User: The target is YafY, a DNA-binding transcriptional regulator from Bacillales, possibly just one domain: MLRQLQRYLMENRPVEVIYLDRQGQTSKRRLRLHSVDKGYVKAYCYSRRAYRLFALDRILAIAPVSRHA
The starting binder is a nanobody: EVQVVESGGGLVQPGGSLRLSCAASGFPPGVSVGFMAWYRQAPGNQHERVAIISLFGVTVYRDSVKGRFTISRDNAKNTGYLQMNSLKSEDTAVYYCATGDANSISLRESDYYWGQGTQVTVSS

Here is the predicted structure of the unmutated complex.
Amino acid sequence: MLRQLQRYLMENRPVEVIYLDRQGQTSKRRLRLHSVDKGYVKAYCYSRRAYRLFALDRILAIAPVSRHA
Amino acid sequence: EVQVVESGGGLVQPGGSLRLSCAASGFPPGVSVGFMAWYRQAPGNQHERVAIISLFGVTVYRDSVKGRFTISRDNAKNTGYLQMNSLKSEDTAVYYCATGDANSISLRESDYYWGQGTQVTVSS
Repeated sequence: MLRQLQRYLMENRPVEVIYLDRQGQTSKRRLRLHSVDKGYVKAYCYSRRAYRLFALDRILAIAPVSRHA
Repeated sequence: EVQVVESGGGLVQPGGSLRLSCAASGFPPGVSVGFMAWYRQAPGNQHERVAIISLFGVTVYRDSVKGRFTISRDNAKNTGYLQMNSLKSEDTAVYYCATGDANSISLRESDYYWGQGTQVTVSS
């Protein structure tokens, strides 16, 4: 996961994640990655229209956004 | 072909314990199991998620099972477990394992890989 995140960051590609919040709710988030700090990802969250921190260990799935999305 | 197989169900008295297993197999090379979750369904009820575990071991439990159930996983074997302690009659249900591909972006439960279920019966 960390090497995969670092690759997406270097490629400057937006990604989609499935994220598990503390209440156990899962959501799909579209993110533009800004930085990875130990255990956390700082990213622009398109749905929230803000930069937010995401716990790396709560990411259930990650994939790059396709070129046409 | 991806297969998910549950085991470990049975009949137990109230206060007893069972350990369920979920074996996932048939994933293509390079595809990882992202999450594992246990759902249950009693007759006449909608199914409900009882526990979920992330690839990195973060767990979330339904409130009614917190402190009694423990989800775990062995990533080397693509196997998940649900340790159920202090079982109650209201825990009686068919228990299903569901898994997701770590690279698949879907919130639809129909896109998960499901087992056929294992019966858990808690009865005196």
Where do they meet?

Reply: Mostly along the target's strands. Binder CDR3 residues I105 and L107 flank target I18, while binder A102 forms a backbone hydrogen bond with target I62. CDR2 covers target L20, D57 and R58, and CDR1 meets target L60. Numbering is sequential along each chain, without an antibody scheme. All structures and binding changes here are computed predictions, not measurements. Each design is compared with the reference, the best so far.

User: Does G34→Y/V60→T bind more tightly than the start?

Reply: No, it is predicted to bind less tightly. Binder G34 in CDR1 grazes target L60, and binder V60 in CDR2 rests against target L20 and G24. The design has no reliable pose; added bulk or added polarity could be responsible.

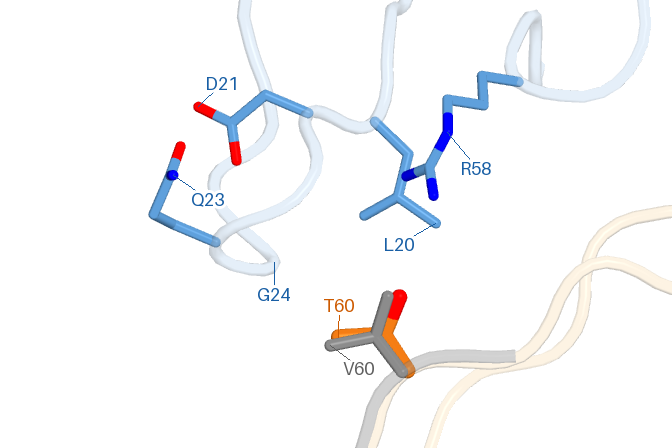
V60→T overlaid on the earlier pose near target L20 and G24, with the old side chain gray, the new orange and target residues blue. Dashes in these pictures mark polar contacts in a single prediction; the text counts only contacts that most of the models share.

User: Would G34→W alone improve our hit?

Reply: No, it is a predicted setback. Its placement is uncertain, but a large ring may not fit where glycine sits beside target L60.

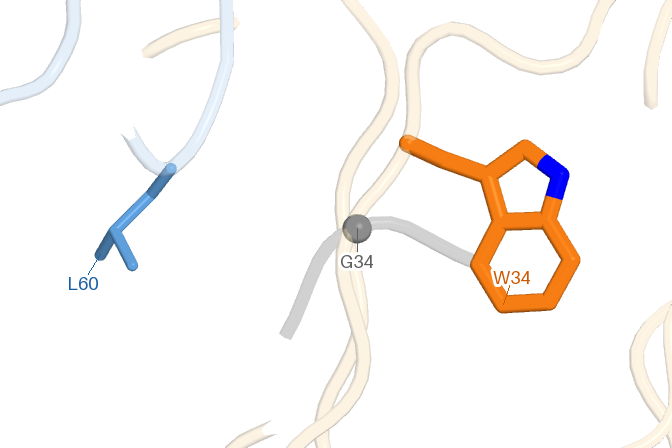
G34→W beside target L60.

User: How would F56→L change engagement?

Reply: It strengthens predicted engagement and becomes the reference. This CDR2 phenylalanine contacts target M1 and D57; leucine instead meets the target's own L56 and D57, in a helix. A smaller, flexible hydrophobic group may fit that surface better. Binder L107 also loses contact with target K28.

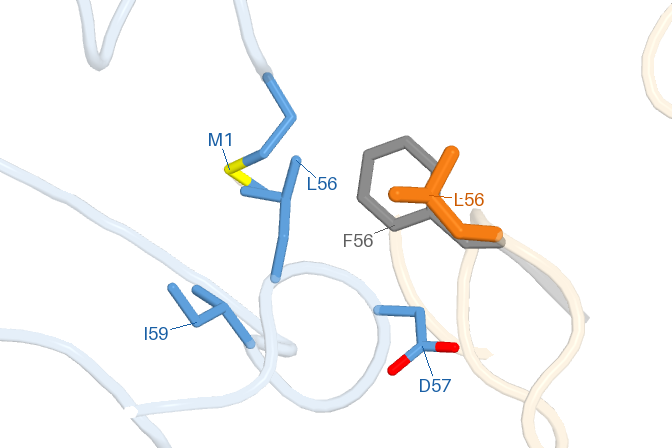
F56→L with target M1, L56, D57 and I59.

User: I'm considering ordering L56→D. Better or worse?

Reply: Far worse; predicted binding drops, and no dependable pose emerges. Aspartate would replace leucine's nonpolar contact with a negative charge beside target D57, probably causing repulsion.

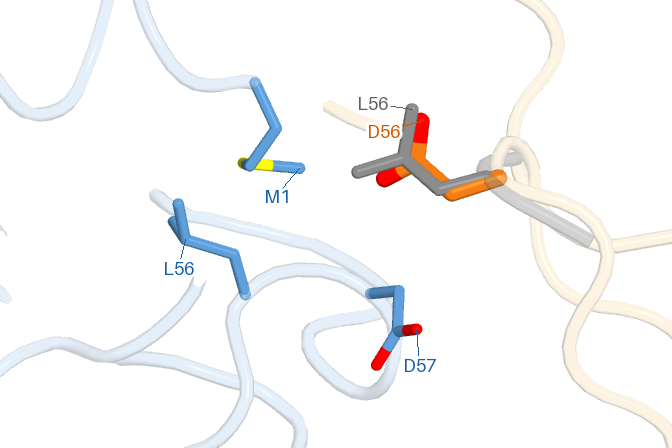
L56→D near target M1, L56 and D57.

User: Characterise the outcome of L107→M.

Reply: Predicted binding is essentially unchanged. This CDR3 leucine lies across target I18, T26 and S27. Methionine, similarly hydrophobic, keeps those contacts and reaches target K28 without evident benefit, so leucine stays.

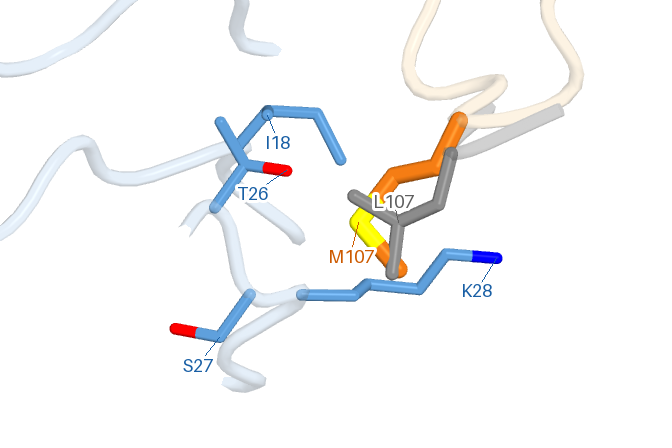
L107→M with target I18, T26, S27 and K28.

User: Is I105→K/S106→W going to bind worse?

Reply: Yes, far worse in the prediction. Binder I105 nestles among target E16, V17, I18, K28 and A61 through A63, whereas binder S106 only brushes target I18. Burying a charge in that largely nonpolar patch is probably costly, but the new geometry is uncertain and tryptophan may contribute.

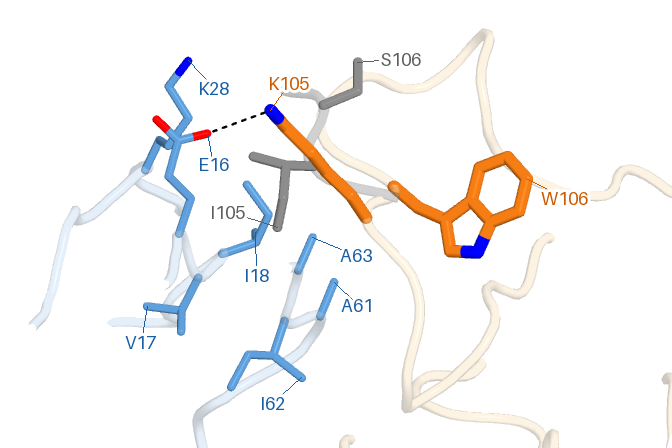
I105→K/S106→W near target V17, I18, K28 and I62.

User: Does V60→I/N103→L bind more tightly than the reference?

Reply: No, it is expected to bind far less tightly. Isoleucine adds bulk where valine meets target L20 and G24, and leucine cannot make the hydrogen bond from CDR3's N103 to target Q4. No trustworthy pose results, and neither effect is isolated.

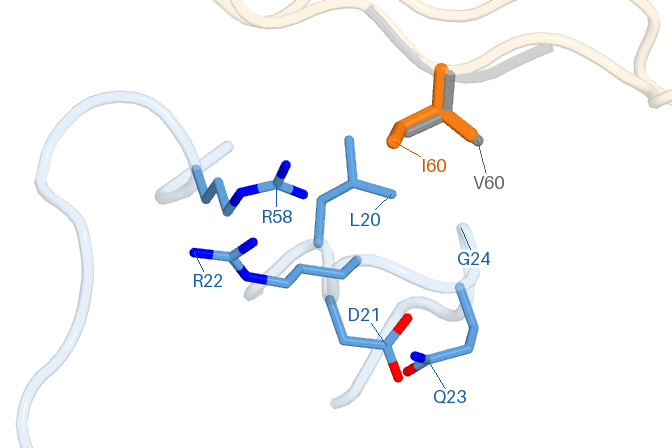
V60→I near target L20, G24 and R58.

User: Would switching to L56→N improve our hit?

Reply: No, it is a computed setback. Asparagine touches and hydrogen-bonds to target D57 but loses leucine's contact with target L56. The polar bond apparently cannot repay the lost hydrophobic packing.

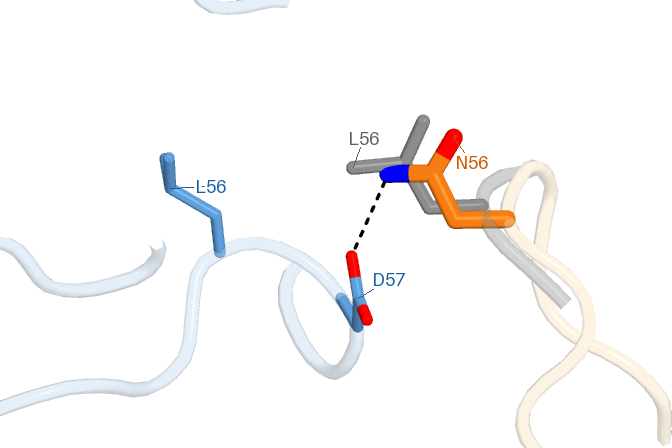
L56→N with target L56 and D57.

User: How would D101→F/I105→F change engagement?

Reply: It greatly weakens modelled engagement, leaving the pose unresolved. In CDR3, D101 only skims target A61, while I105 sits between the strands carrying target I18 and I62. Either new ring could crowd the interface.

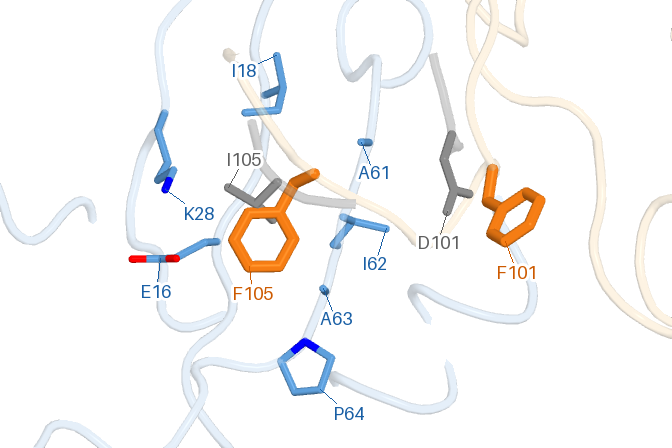
D101→F/I105→F near target I18, A61, I62 and A63.

User: If I order N103→W, should I expect better or worse binding?

Reply: Worse; predicted binding drops. Tryptophan trades asparagine's hydrogen bond to target Q4 for packing against target M1, Q4 and I62. Touching more surface does not help here, and the contacts alone do not settle why.

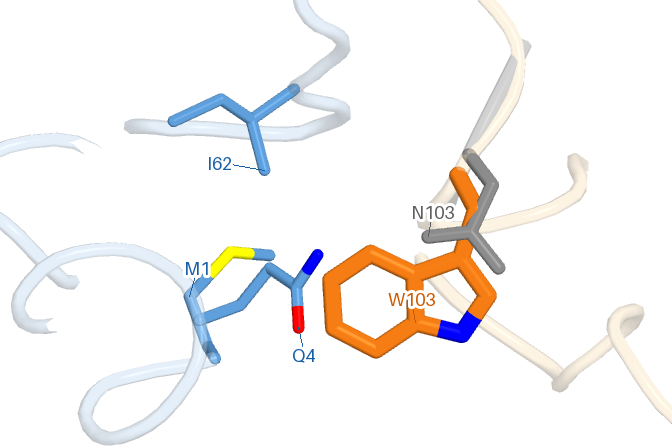
N103→W with target M1, Q4 and I62.

User: Characterise the outcome of I105→L/L107→E.

Reply: Predicted binding is severely impaired, with no credible pose. Leucine changes the branching that binder I105 presents to the target's strands, while glutamate puts charge where binder L107 covers target I18, T26 and S27. Either could disrupt CDR3 packing.

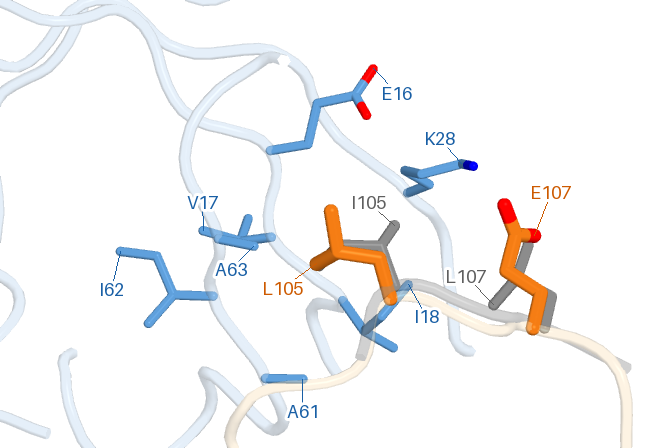
I105→L/L107→E near target V17, I18, K28 and I62.

User: Is S32→E/D101→G going to bind worse?

Reply: No, it is predicted to bind better, and both replacements enter the reference. In CDR1, S32 has no steady target contact, but the longer glutamate hydrogen-bonds to the backbone of target M1. Glycine, like aspartate before it, hardly meets target A61. Binder L55 gains contact with target M1, while binder N103 loses its bond to target Q4. The new bond may help, as may a more flexible CDR3.

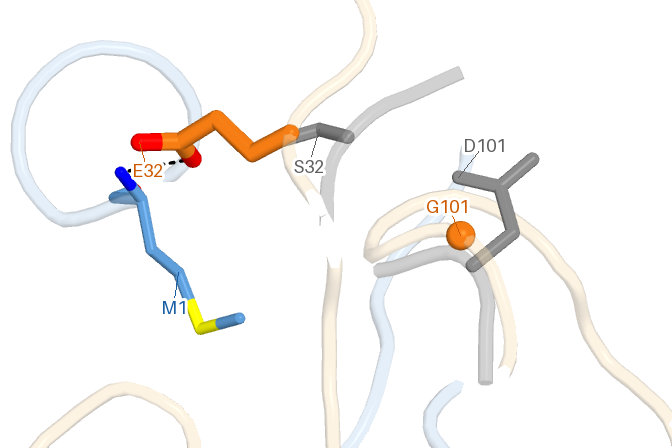
S32→E/D101→G with target M1.

User: Does I105→Y bind more tightly than this reference?

Reply: No, far less tightly, according to the prediction. Although the pose is uncertain, this design isolates the position: the patch around target V17, I18 and I62 appears to suit compact isoleucine much better than a large ring with a polar tip.

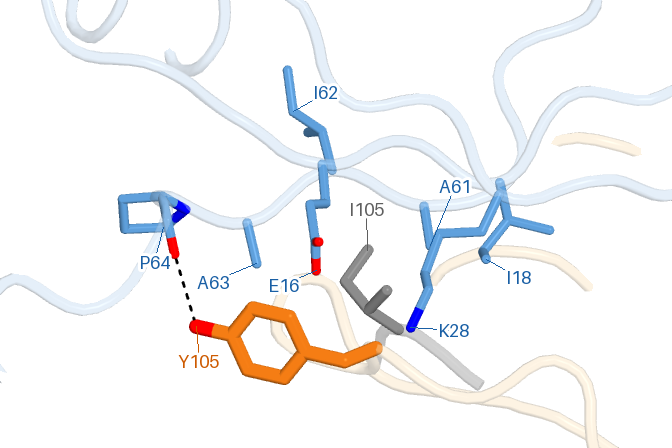
I105→Y near target I18, K28, I62 and P64.

User: Would swapping the reference for L55→Y/V58→W improve our hit?

Reply: No, the predicted change is lateral, so neither CDR2 replacement is kept. Tyrosine contacts target M1 as leucine does. Tryptophan retains valine's contacts with target D57 and R58 and adds target L20 and R22. There seems to be room for this pair, but no net reward.

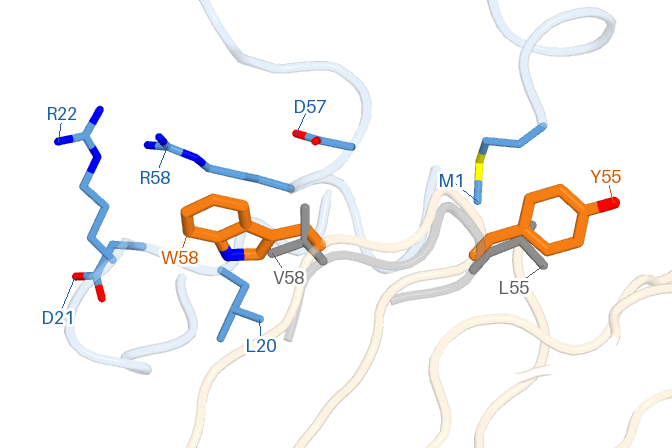
L55→Y/V58→W with target M1, L20, R22, D57 and R58.

User: How would E32→W change engagement?

Reply: It sharply weakens predicted engagement. Glutamate's hydrogen bond to the backbone of target M1 disappears, and tryptophan makes only glancing contact there. This suggests that the polar interaction matters and bulk cannot replace it.

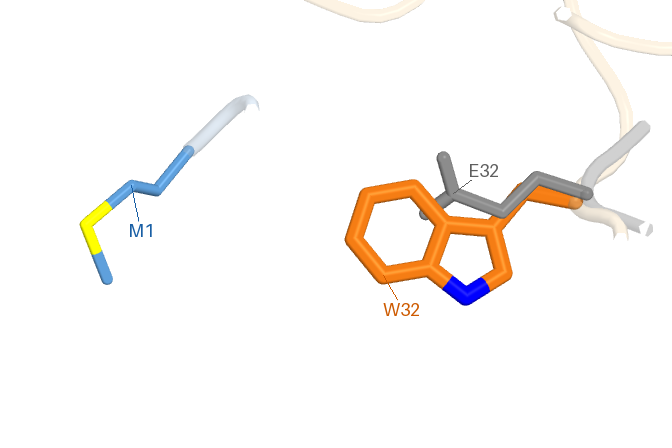
E32→W beside target M1.

User: Before I order E32→W/I105→F, does it bind better or worse?

Reply: Far worse; computed binding drops, and the binder cannot be placed reliably. The design removes both the glutamate bonded to target M1 and the isoleucine seated on the target's strands. E32→W is already very damaging alone, so phenylalanine's share is unknown.

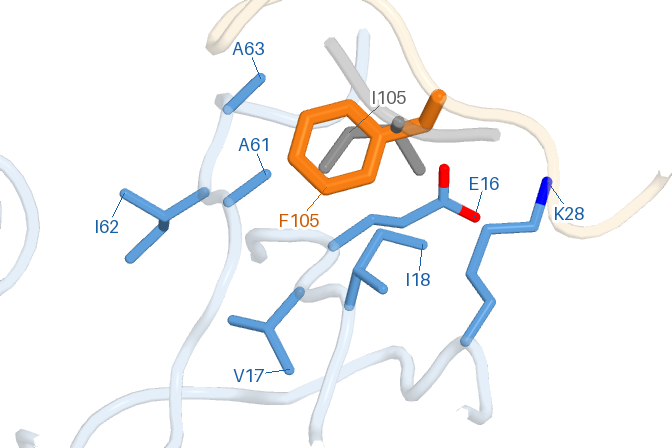
I105→F near target V17, I18, K28 and I62.

User: Characterise the outcome of L56→V.

Reply: Predicted binding is greatly impaired. Valine keeps leucine's contact with target D57 but loses target L56, and binder E32 loses its bond to target M1. Hydrophobicity alone seems insufficient without leucine's reach.

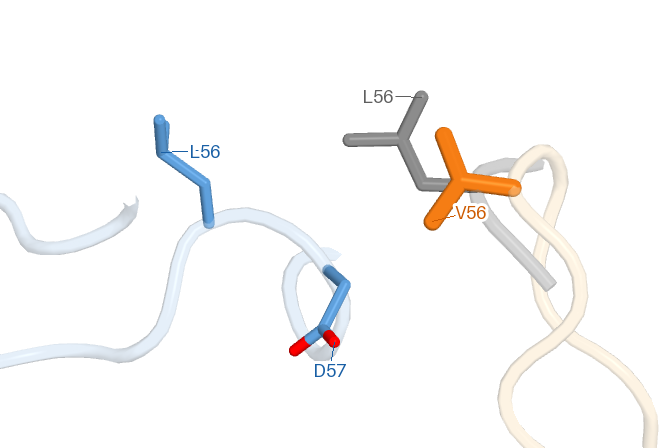
L56→V with target L56 and D57.

User: Is A102→M going to bind worse?

Reply: No, it is expected to bind better and becomes the reference. Methionine preserves alanine's backbone hydrogen bond with target I62 and adds packing against target M1, L60 and A61. Its flexible side chain plausibly covers nonpolar surface beyond alanine's reach. Contact with target M1 also shifts from binder L55 to binder L56.

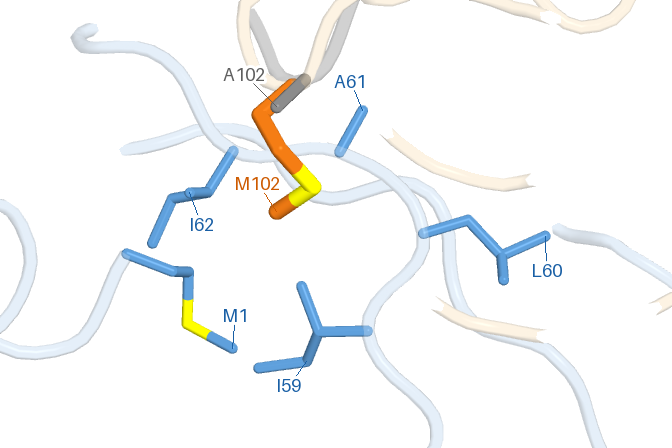
A102→M with target M1, L60, A61 and I62.

User: Which design ranks highest overall?

Reply: The one carrying S32→E/F56→L/D101→G/A102→M. Its predicted binding is far better than the start's, and its interface is confidently modelled.
Its sequence is: EVQVVESGGGLVQPGGSLRLSCAASGFPPGVEVGFMAWYRQAPGNQHERVAIISLLGVTVYRDSVKGRFTISRDNAKNTGYLQMNSLKSEDTAVYYCATGGMNSISLRESDYYWGQGTQVTVSS

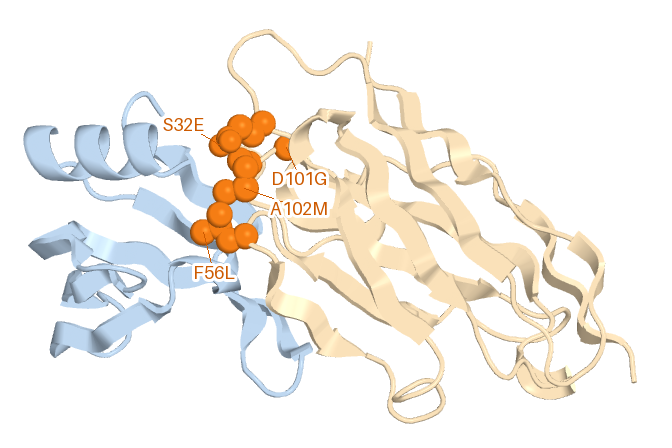
The whole final complex, with the target pale blue, the binder pale orange and side chains differing from the start as orange spheres.

User: What does this target want from a binder?

Reply: The predictions favor well-fitted hydrophobic side chains supported by hydrogen bonds to the target's backbone. In CDR3, that means isoleucine at 105, leucine or methionine at 107, and methionine at 102, its backbone paired with target I62. They also favor leucine at binder 56 against the helix, and glutamate at binder 32 reaching target M1. Binder G101 accompanies that glutamate, but its own contribution is unknown.

Binder F35 covers target L60, binder I52 and V60 meet target L20, and binder V58 lies against the helix. Binder R49 and S54 bond to the backbones of target G24 and D57, respectively. None of these binder positions is varied alone, so their preferences remain open.

The predictions disfavor tryptophan at binder 32, 34 or 103, tyrosine at 105, and short or polar residues at 56. Every design replacing binder I105 fares far worse, though most carry a second replacement. Extra contacts alone do not guarantee better predicted binding; shape and chemistry must suit the surface they cover.